# Fitting an antibody to an oxidoreductase subunit, mutation by mutation

The surface this antibody covers is a patchwork of short helices, a strand and loops, where greasy side chains sit among polar and charged ones. It belongs to NAD(P)H-dependent oxidoreductase subunit E from Bacillota, and the sequence used may be a single domain of that protein.

Target: MEIQVCIGSGCHLKGAHFVINRLKQLINEHGSEIQIRLKASFCQEHCTEGVVLRINGEIVRRVNMDNVDEVFLAAVRKR

Starting antibody Fv: VH: EVQLVQSGPELKKPGASVKVSCKASGYTFTDHNLNWVRQAPGQGLEWMGWIDTKTGEPTYADDFKGRFVFSLDTSVSTAYLQISSLKAEDTAVYYCERDGERSNWGQGTLVTVSS VL: DIQVTQSPSSLSASVGDRVTITCITSTDISFVLNWYQQKPGKVPKLLISGADELAPGVPSRFSGSGSGTDFTLTISSLQPEDVATYYCLQGWSGPFTFGQGTKVEIK

Folding the sequences together gives this model.
């Protein structure tokens, strides 16, 4: 499973590094169950709409510290 | 196709002002922010800052707080860099750049400041 | 501000040589580092995003590695068209910071 975090000036101001750090914690907590690769990439889409993730090719927008756990667990469960 | 087309070269005297334009096409302008990057002759790349194309809010690196102003005209999908009180050390190529998986750069605008 | 130290500042190598360029950052930036190529007289071009992902159309002889503070760009077999200056950029925290560049030449 692969999670790409949109990086760049817009995503930085919307807290991308807080989201990255939380995702690292969640990946570590689930590391015995599933292999998850976390990457940074400049997204082409919706750079101005909060923190943007690409999870196995699917775009998830407006990710923040309030919803990142739910976004992550939903992605793991779809496996 | 994403394109960023910048205004032509400028020759200015110290103390003058210049306004560089960067016209975007091939994508939704307000979906991506724009960076400004400076390269003095024979020197490396220097990140100047960026502008949020949805809100118009600029962010400047410390060395560019003051005489450098980023602005937009979203009706024509264009970003601007204005430099006031030009100095000889402002002589450089100025690039606009759109973040993204393919990263797109304008062709650069040479601003020459000479007495 | 996050400082980025790039080495070497220049190098000269023969066609077919393996070339290695490094960037070291003043703080942990996870994997949020890009590599750019600027050929003489041309605009910069993205080579690698997020430390190790090749941009579309970039030849497979280019590769990136590293995380945290130590990052490497490798050209497995240098070609004449690879004569350029190479830059890394940290995109972890604003202001974003370029390395000072590495000029690659053919002997």
């Amino acid at each position: 499973m692969e999670i790409q975090v949109c990086i760049g000036s817009g995503c930085h101001l919307k807290g991308a590094h807080f989201v990255i750090n939380r995702l690292k914690q969640l990946i570590n907590e689930h590391g015995s169950e599933i292999q998850i690769r976390l990457k940074a990439s400049f997204c082409q889409e919706h750079c101005t709409e909060g923190v943007v993730l690409r999870i196995n090719g699917e775009i998830v927008r407006r990710v923040n510290m309030d919803n990142v756990d739910e976004v992550f667990l939903a992605a793991v469960r779809k496996r | 196709e994403v394109q960023l087309v910048q205004s032509g070269p400028e020759l200015k005297k110290p103390g003058a002002s210049v306004k560089v334009s960067c016209k975007a096409s091939g994508y939704t302008f307000t979906d991506h922010n724009l960076n400004w990057v400076r390269q003095a002759p024979g020197q490396g790349l220097e990140w100047m800052g960026w502008i949020d194309t949805k809100t118009g809010e600029p962010t400047y690196a410390d060395d560019f707080k003051g005489r450098f102003v980023f602005s937009l005209d979203t009706s024509v999908s264009t970003a601007y860099l204005q430099i006031s009180s030009l100095k000889a050390e402002d002589t450089a190529v100025y690039y606009c750049e759109r973040d993204g998986e393919r990263s797109n750069w304008g062709q650069g605008t040479l601003v020459t400041v000479s007495s | 501000d996050i400082q980025v130290t790039q080495s070497p500042s220049s190098l000269s190598a023969s066609v077919g040589d393996r070339v290695t360029i490094t960037c070291i950052t003043s703080t942990d930036i996870s994997f949020v580092l890009n590599w750019y190529q600027q050929k003489p007289g041309k605009v910069p071009k993205l080579l690698i995003s997020g430390a190790d992902e090749l941009a579309p159309g970039v030849p497979s002889r280019f590769s990136g590695s590293g995380s945290g503070t130590d990052f490497t760009l490798t050209i497995s077999s240098l070609q004449p068209e690879d004569v350029a200056t190479y830059y890394c950029l940290q995109g972890w925290s604003g202001p974003f910071t370029f390395g000072q560049g590495t000029k690659v030449e053919i002997k």

Every structure and binding change here comes from computation, with nothing measured in a lab. H: and L: mark the antibody's heavy and light chains, and unprefixed residues are the target's. Numbering runs sequentially along each chain. Each round is compared with the current lead, initially the starting design.

## Round 1: L:Trp50 and L:Thr94

Problem: L:Gly50 grazes Ala40, and the backbone of L:Gly94 hydrogen-bonds to His12. What happens with tryptophan in place of L:Gly50 and threonine in place of L:Gly94?

Solution: The variant is predicted to bind far more weakly, with no reliable placement on the target. Either glycine may occupy a spot too cramped for its replacement.

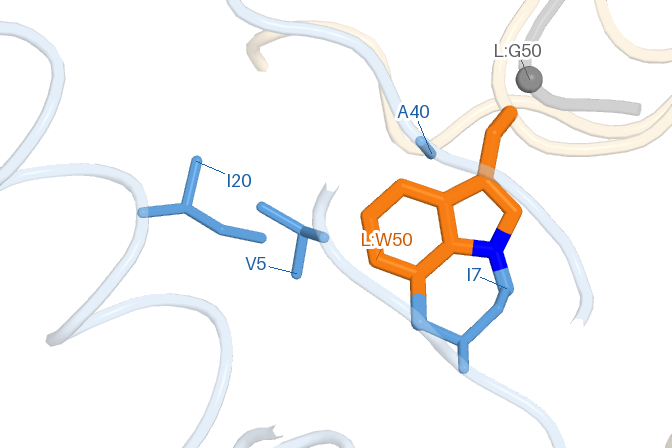
Tryptophan in place of L:Gly50 near Ile7 and Ala40, with the old residue gray, the new one orange and target residues blue. Dashes in these pictures mark polar contacts in a single prediction; the text counts only contacts that most of the models share.

## Round 2: H:Ser101, L:His93 and L:Leu96

Problem: H:Glu101 rests against Gln44, L:Ser93 brushes His12, and L:Phe96 covers Gly8, Ser9 and His12. How do serine, histidine and leucine, respectively, fare?

Solution: Predicted binding is about the same, so the lead stands. H:Ser101 meets Phe42 and forms a backbone hydrogen bond with Cys43, L:His93 stays peripheral, and L:Leu96 keeps only Ser9. Gains and losses may cancel.

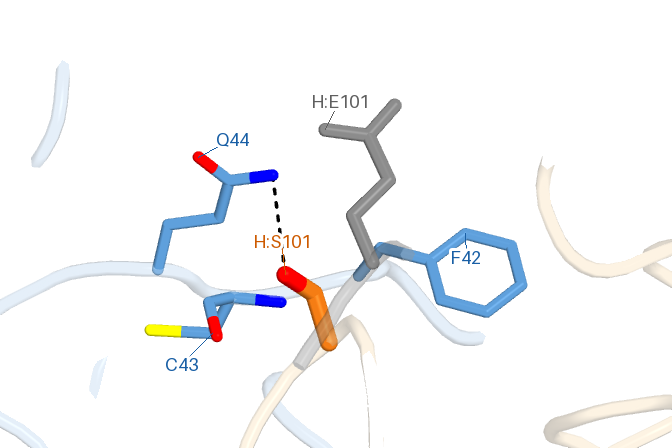
Serine in place of H:Glu101, with Phe42, Cys43 and Gln44.

## Round 3: H:Lys101, L:Ala49 and L:Met91

Problem: H:Glu101 contacts Gln44, the framework residue L:Ser49 skims Ala40 and Ser41, and L:Gly91 has no lasting contact. What do lysine, alanine and methionine do in their respective places?

Solution: This design is predicted to bind more tightly and becomes the current lead. H:Lys101 hydrogen-bonds to Gln44 and joins L:Ala49 against Phe42, while L:Met91 covers Gly8. The added nonpolar contact may outweigh the lysine's closeness to the like-charged Arg54.

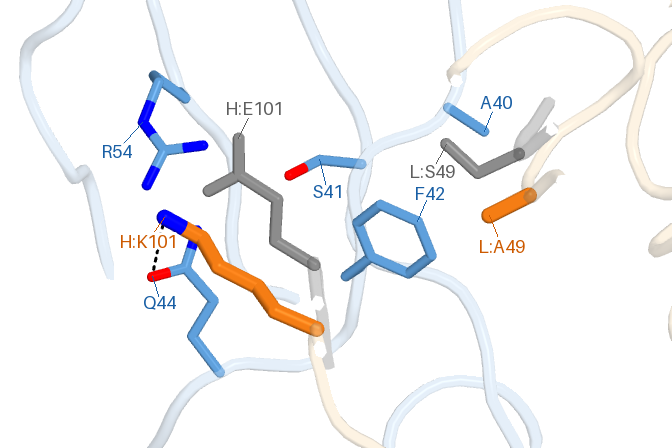
Lysine in place of H:Glu101 and alanine in place of L:Ser49, with Phe42, Gln44 and Arg54.

## Round 4: L:Arg50 and L:Glu96

Problem: L:Gly50 lies lightly against Ile7 and Ala40, and L:Phe96 leans on Ser9 and His12. What about arginine in place of the glycine and glutamate in place of the phenylalanine?

Solution: The model finds no dependable pose and predicts far weaker binding. Crowding at L:50 or the cost of burying charge could be responsible.

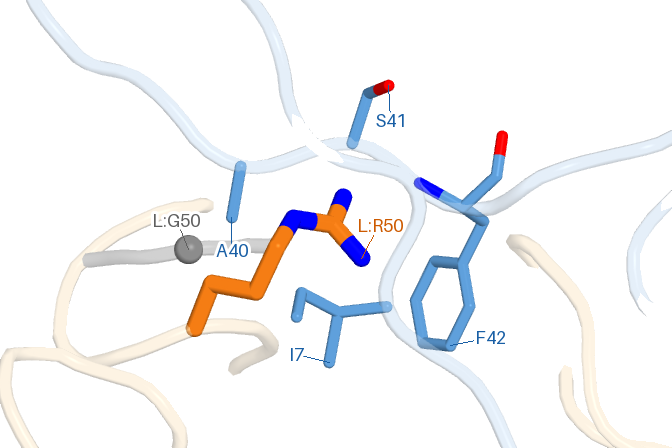
Arginine in place of L:Gly50, with Ile7, Ala40 and Phe42.

## Round 5: H:Asn50, H:Val100 and L:Gln96

Problem: H:Trp50 spans Ser9, His12 and Leu13, H:Gly100 grazes Phe42 and Cys43, and L:Phe96 meets Ser9 and His12. What follows from asparagine, valine and glutamine, respectively?

Solution: Predicted binding hardly moves, and the lead is unchanged. All three new residues touch the target only lightly. Contacts gained elsewhere, including a salt bridge from H:Asp52 to Lys14, may compensate for the missing rings.

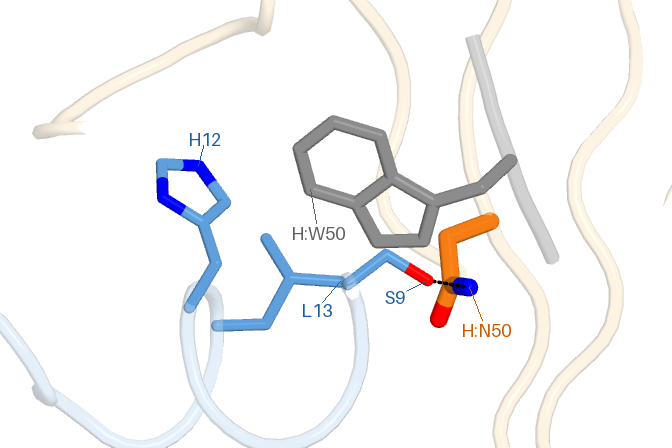
Asparagine in place of H:Trp50, with Ser9, His12 and Leu13.

## Round 6: H:Gln52, H:Gly99 and L:Leu50

Problem: H:Asp52 skims Leu13, while H:Asp99 contacts Gly8 and Cys43 and hydrogen-bonds to the Ser9 backbone. L:Gly50 borders Ile7 and Ala40. How do glutamine, glycine and leucine perform there, in that order?

Solution: The variant is predicted to bind far more weakly and has no trustworthy pose. Glycine cannot supply the aspartate's side-chain hydrogen bond. Enlarging L:Gly50 is also suspect, as in rounds 1 and 4, though it is never changed alone.

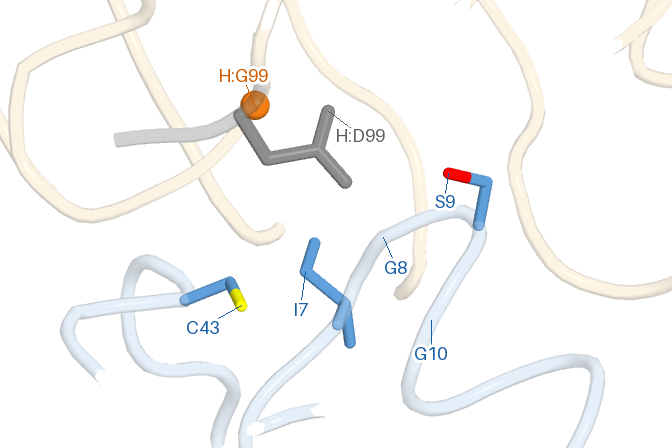
Glycine in place of H:Asp99, laid onto the earlier design's pose near Gly8, Ser9 and Cys43.

## Round 7: H:Glu99 and L:Leu93

Problem: H:Asp99 bonds to the Ser9 backbone, and L:Ser93 only brushes His12. What comes of glutamate in place of the aspartate and leucine in place of the serine?

Solution: Tighter predicted binding makes this the current lead. H:Glu99 hydrogen-bonds to both the backbone and side chain of Ser9 and touches Gly8 and Phe42, probably thanks to its longer reach. L:Leu93 settles against His17, and L:Glu53 gains a hydrogen bond to Ser41. Either mutation could be contributing.

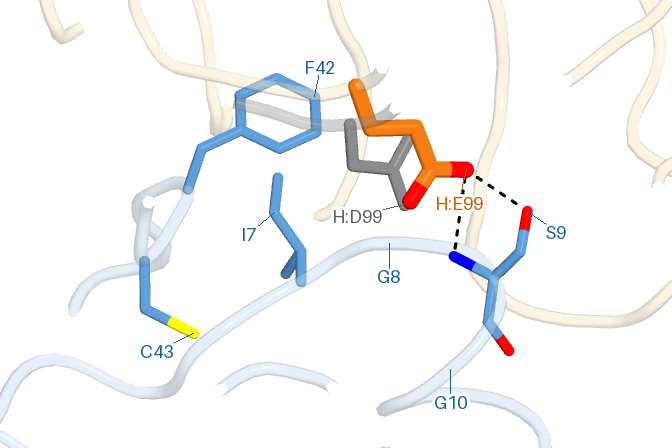
Glutamate in place of H:Asp99, with Gly8, Ser9 and Phe42.

## Round 8: H:Asp32, L:Leu94 and L:Trp96

Problem: H:His32 grazes Gln44, the L:Gly94 backbone bonds to His12, and L:Phe96 covers Ser9 and His12. What happens with aspartate, leucine and tryptophan, respectively?

Solution: The trio is predicted to bind more tightly and is carried forward as the current lead. L:Leu94 trades the hydrogen bond for close contact with His12, L:Trp96 extends over Gly8 too, and H:Asp32 remains marginal. Fuller coverage around His12 is a plausible reason.

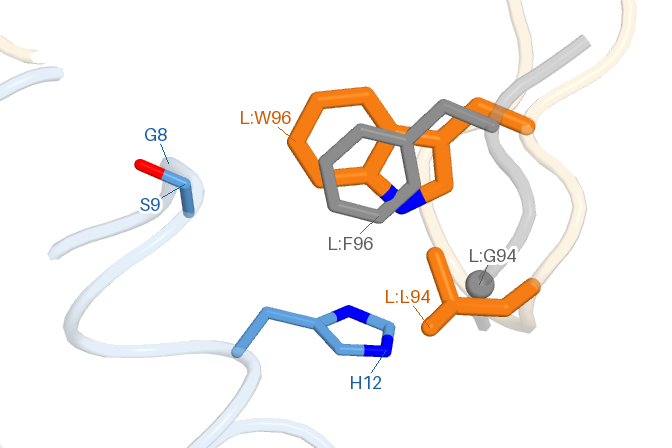
Tryptophan in place of L:Phe96 and leucine in place of L:Gly94, with Gly8, Ser9 and His12.

## Round 9: H:Ser32, H:Thr100 and L:Gln91

Problem: H:Asp32 skims Gln44, H:Gly100 skims Phe42, and L:Met91 nestles against Gly8 and Phe42. How do serine, threonine and glutamine compare, in that order?

Solution: Predicted binding weakens, so the lead holds. H:Ser32 loses touch and H:Thr100 adds little. L:Gln91 hydrogen-bonds to the Ile7 backbone and to His12, which may not repay the loss of methionine's nonpolar contacts.

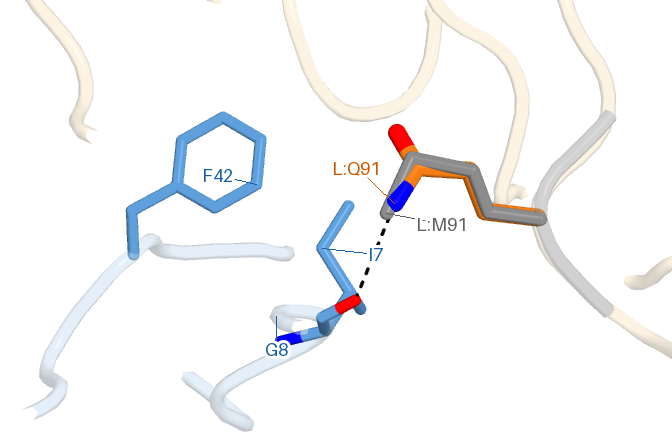
Glutamine in place of L:Met91, with Ile7, Gly8 and Phe42.

## Round 10: H:Leu100 and L:Pro34

Problem: H:Gly100 brushes Phe42, and L:Asn34 brushes Ile7 and Phe42. What about leucine in place of the glycine and proline in place of the asparagine?

Solution: The pair is predicted to bind far more weakly. H:Leu100 reaches Ile7 and Phe42, but H:Glu99 loses Phe42 and L:Met91 loses Gly8. The leucine may displace its neighbours, or the proline, now out of contact, may distort its backbone.

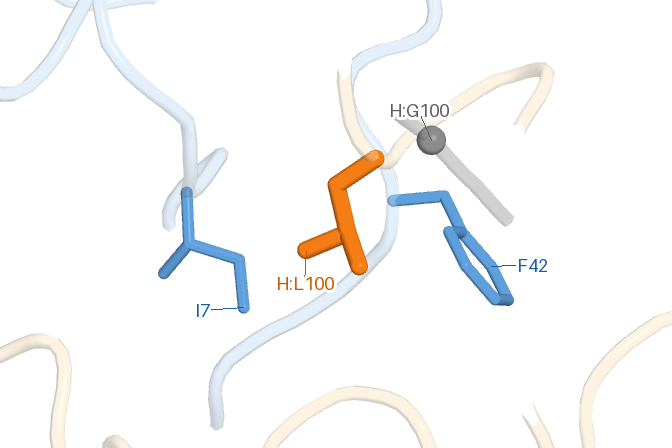
Leucine in place of H:Gly100, with Ile7 and Phe42.

## Round 11: H:Trp100, L:Tyr91 and L:Ile96

Problem: H:Gly100 is near Phe42, L:Met91 contacts Gly8 and Phe42, and L:Trp96 covers Gly8, Ser9 and His12. What do tryptophan, tyrosine and isoleucine, respectively, bring?

Solution: Far weaker binding is predicted. H:Trp100 meets Gly8 and bonds to the Ile7 backbone, L:Tyr91 leans on Ile7, and L:Ile96 loses steady contact. The new rings may crowd the centre while isoleucine leaves a gap.

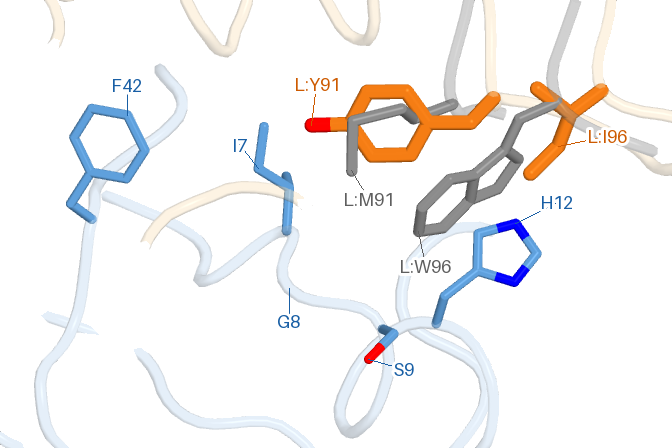
Tyrosine in place of L:Met91 and isoleucine in place of L:Trp96, with Ile7, Gly8, Ser9, His12 and Phe42.

## Round 12: H:His32, L:Ser49 and L:Leu96

Problem: H:Asp32 grazes Gln44, L:Ala49 touches Phe42, and L:Trp96 spans Gly8, Ser9 and His12. How do histidine, serine and leucine fare in those respective positions?

Solution: This variant is predicted to bind more weakly, although H:His32 bonds to the Gln44 backbone and L:Ser49 keeps Phe42. L:Leu96 merely skims Leu13, and L:Met91 and L:Leu94 lose contacts too. Leucine seemed tolerable in round 2, so the ring may matter more with these neighbours.

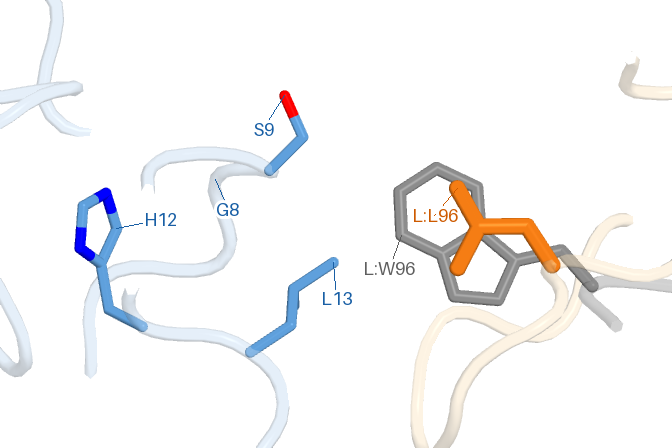
Leucine in place of L:Trp96, with Gly8, Ser9, His12 and Leu13.

## Round 13: H:Asn99 and L:Leu53

Problem: H:Glu99 hydrogen-bonds to Ser9, and L:Glu53 to Ser41. What happens with asparagine in place of the first and leucine in place of the second?

Solution: Binding is predicted to be far weaker. H:Asn99 holds Ser9 only through its own backbone, and L:Leu53 lies against Ser41 and Phe42 without a hydrogen bond. Losing these side-chain bonds probably costs more than the new packing returns.

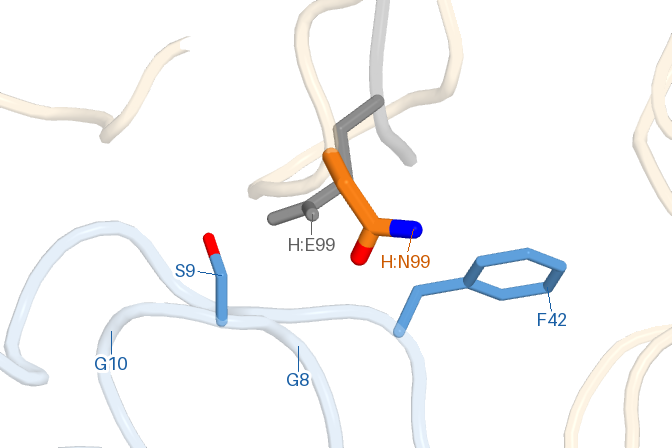
Asparagine in place of H:Glu99, with Gly8, Ser9 and Phe42.

## Round 14: L:Tyr31, L:Pro49 and L:Trp93

Problem: L:Phe31 covers Ile20, Leu38, Lys39 and Ala40, L:Ala49 meets Phe42, and L:Leu93 meets His17. What do tyrosine, proline and tryptophan do there, in that order?

Solution: The model predicts weaker binding. L:Pro49 and L:Trp93 keep the same partners, but L:Tyr31 retains only Leu38. Its hydroxyl may suit this largely nonpolar patch poorly.

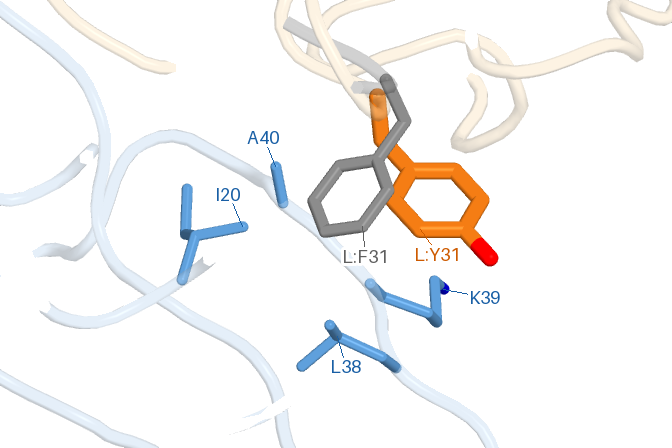
Tyrosine in place of L:Phe31, with Ile20, Leu38, Lys39 and Ala40.

## Round 15: H:His32, L:Ser49 and L:Phe92

Problem: H:Asp32 borders Gln44, L:Ala49 contacts Phe42, and L:Trp92 lies along His17, Ile20 and Asn21. How do histidine, serine and phenylalanine, respectively, compare?

Solution: The variant is predicted to bind more weakly. H:His32 has no lasting contact and L:Ser49 keeps Phe42. L:Phe92 gains a backbone bond to His12 but loses Asn21. The smaller ring may matter, though the other two mutations also appear in round 12 and could be responsible.

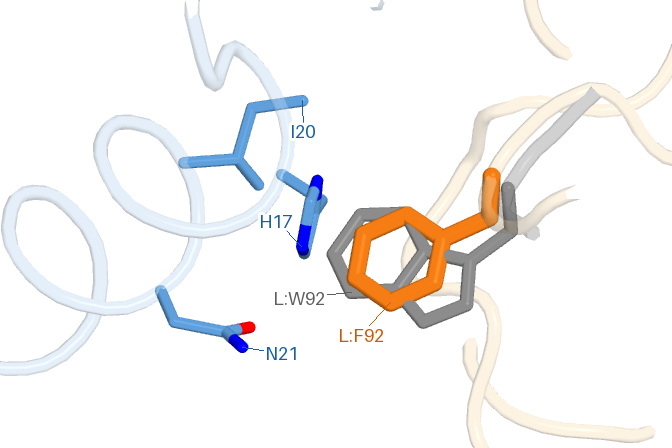
Phenylalanine in place of L:Trp92, with His17, Ile20 and Asn21.

## The resulting design

The round 8 design is the best overall, combining the mutations of rounds 3, 7 and 8. It is predicted to bind far more tightly than the start, with a confidently modelled interface.

Final Fv: VH: EVQLVQSGPELKKPGASVKVSCKASGYTFTDDNLNWVRQAPGQGLEWMGWIDTKTGEPTYADDFKGRFVFSLDTSVSTAYLQISSLKAEDTAVYYCEREGKRSNWGQGTLVTVSS VL: DIQVTQSPSSLSASVGDRVTITCITSTDISFVLNWYQQKPGKVPKLLIAGADELAPGVPSRFSGSGSGTDFTLTISSLQPEDVATYYCLQMWLLPWTFGQGTKVEIK

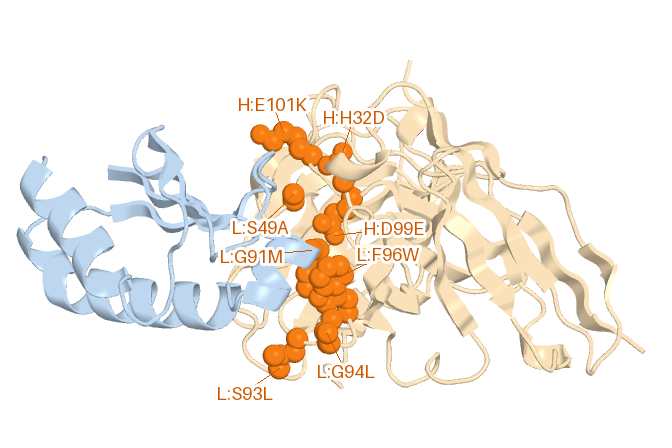
The final complex, with the target pale blue, the binder pale orange and side chains that differ from the start as orange spheres.

## What this target wants

The predictions favor a long acidic side chain, H:Glu99, hydrogen-bonding to Ser9, with H:Asn33 bonding there too and L:Glu53 bonding to Ser41. Around these they favor nonpolar coverage: L:Met91 and L:Trp96 over Gly8, L:Leu94 at His12, and L:Met91, L:Ala49 and the stem of H:Lys101 against Phe42. Farther out, L:Trp92 and L:Leu93 cover His17, while L:Phe31 spans Ile20 and the Leu38 to Ala40 strand.

They disfavor enlarging L:Gly50, putting leucine or tryptophan at H:100, removing the acid at H:99, and shrinking L:Trp96 in the final setting. Since every mutation comes with companions, these preferences remain inferences from combinations.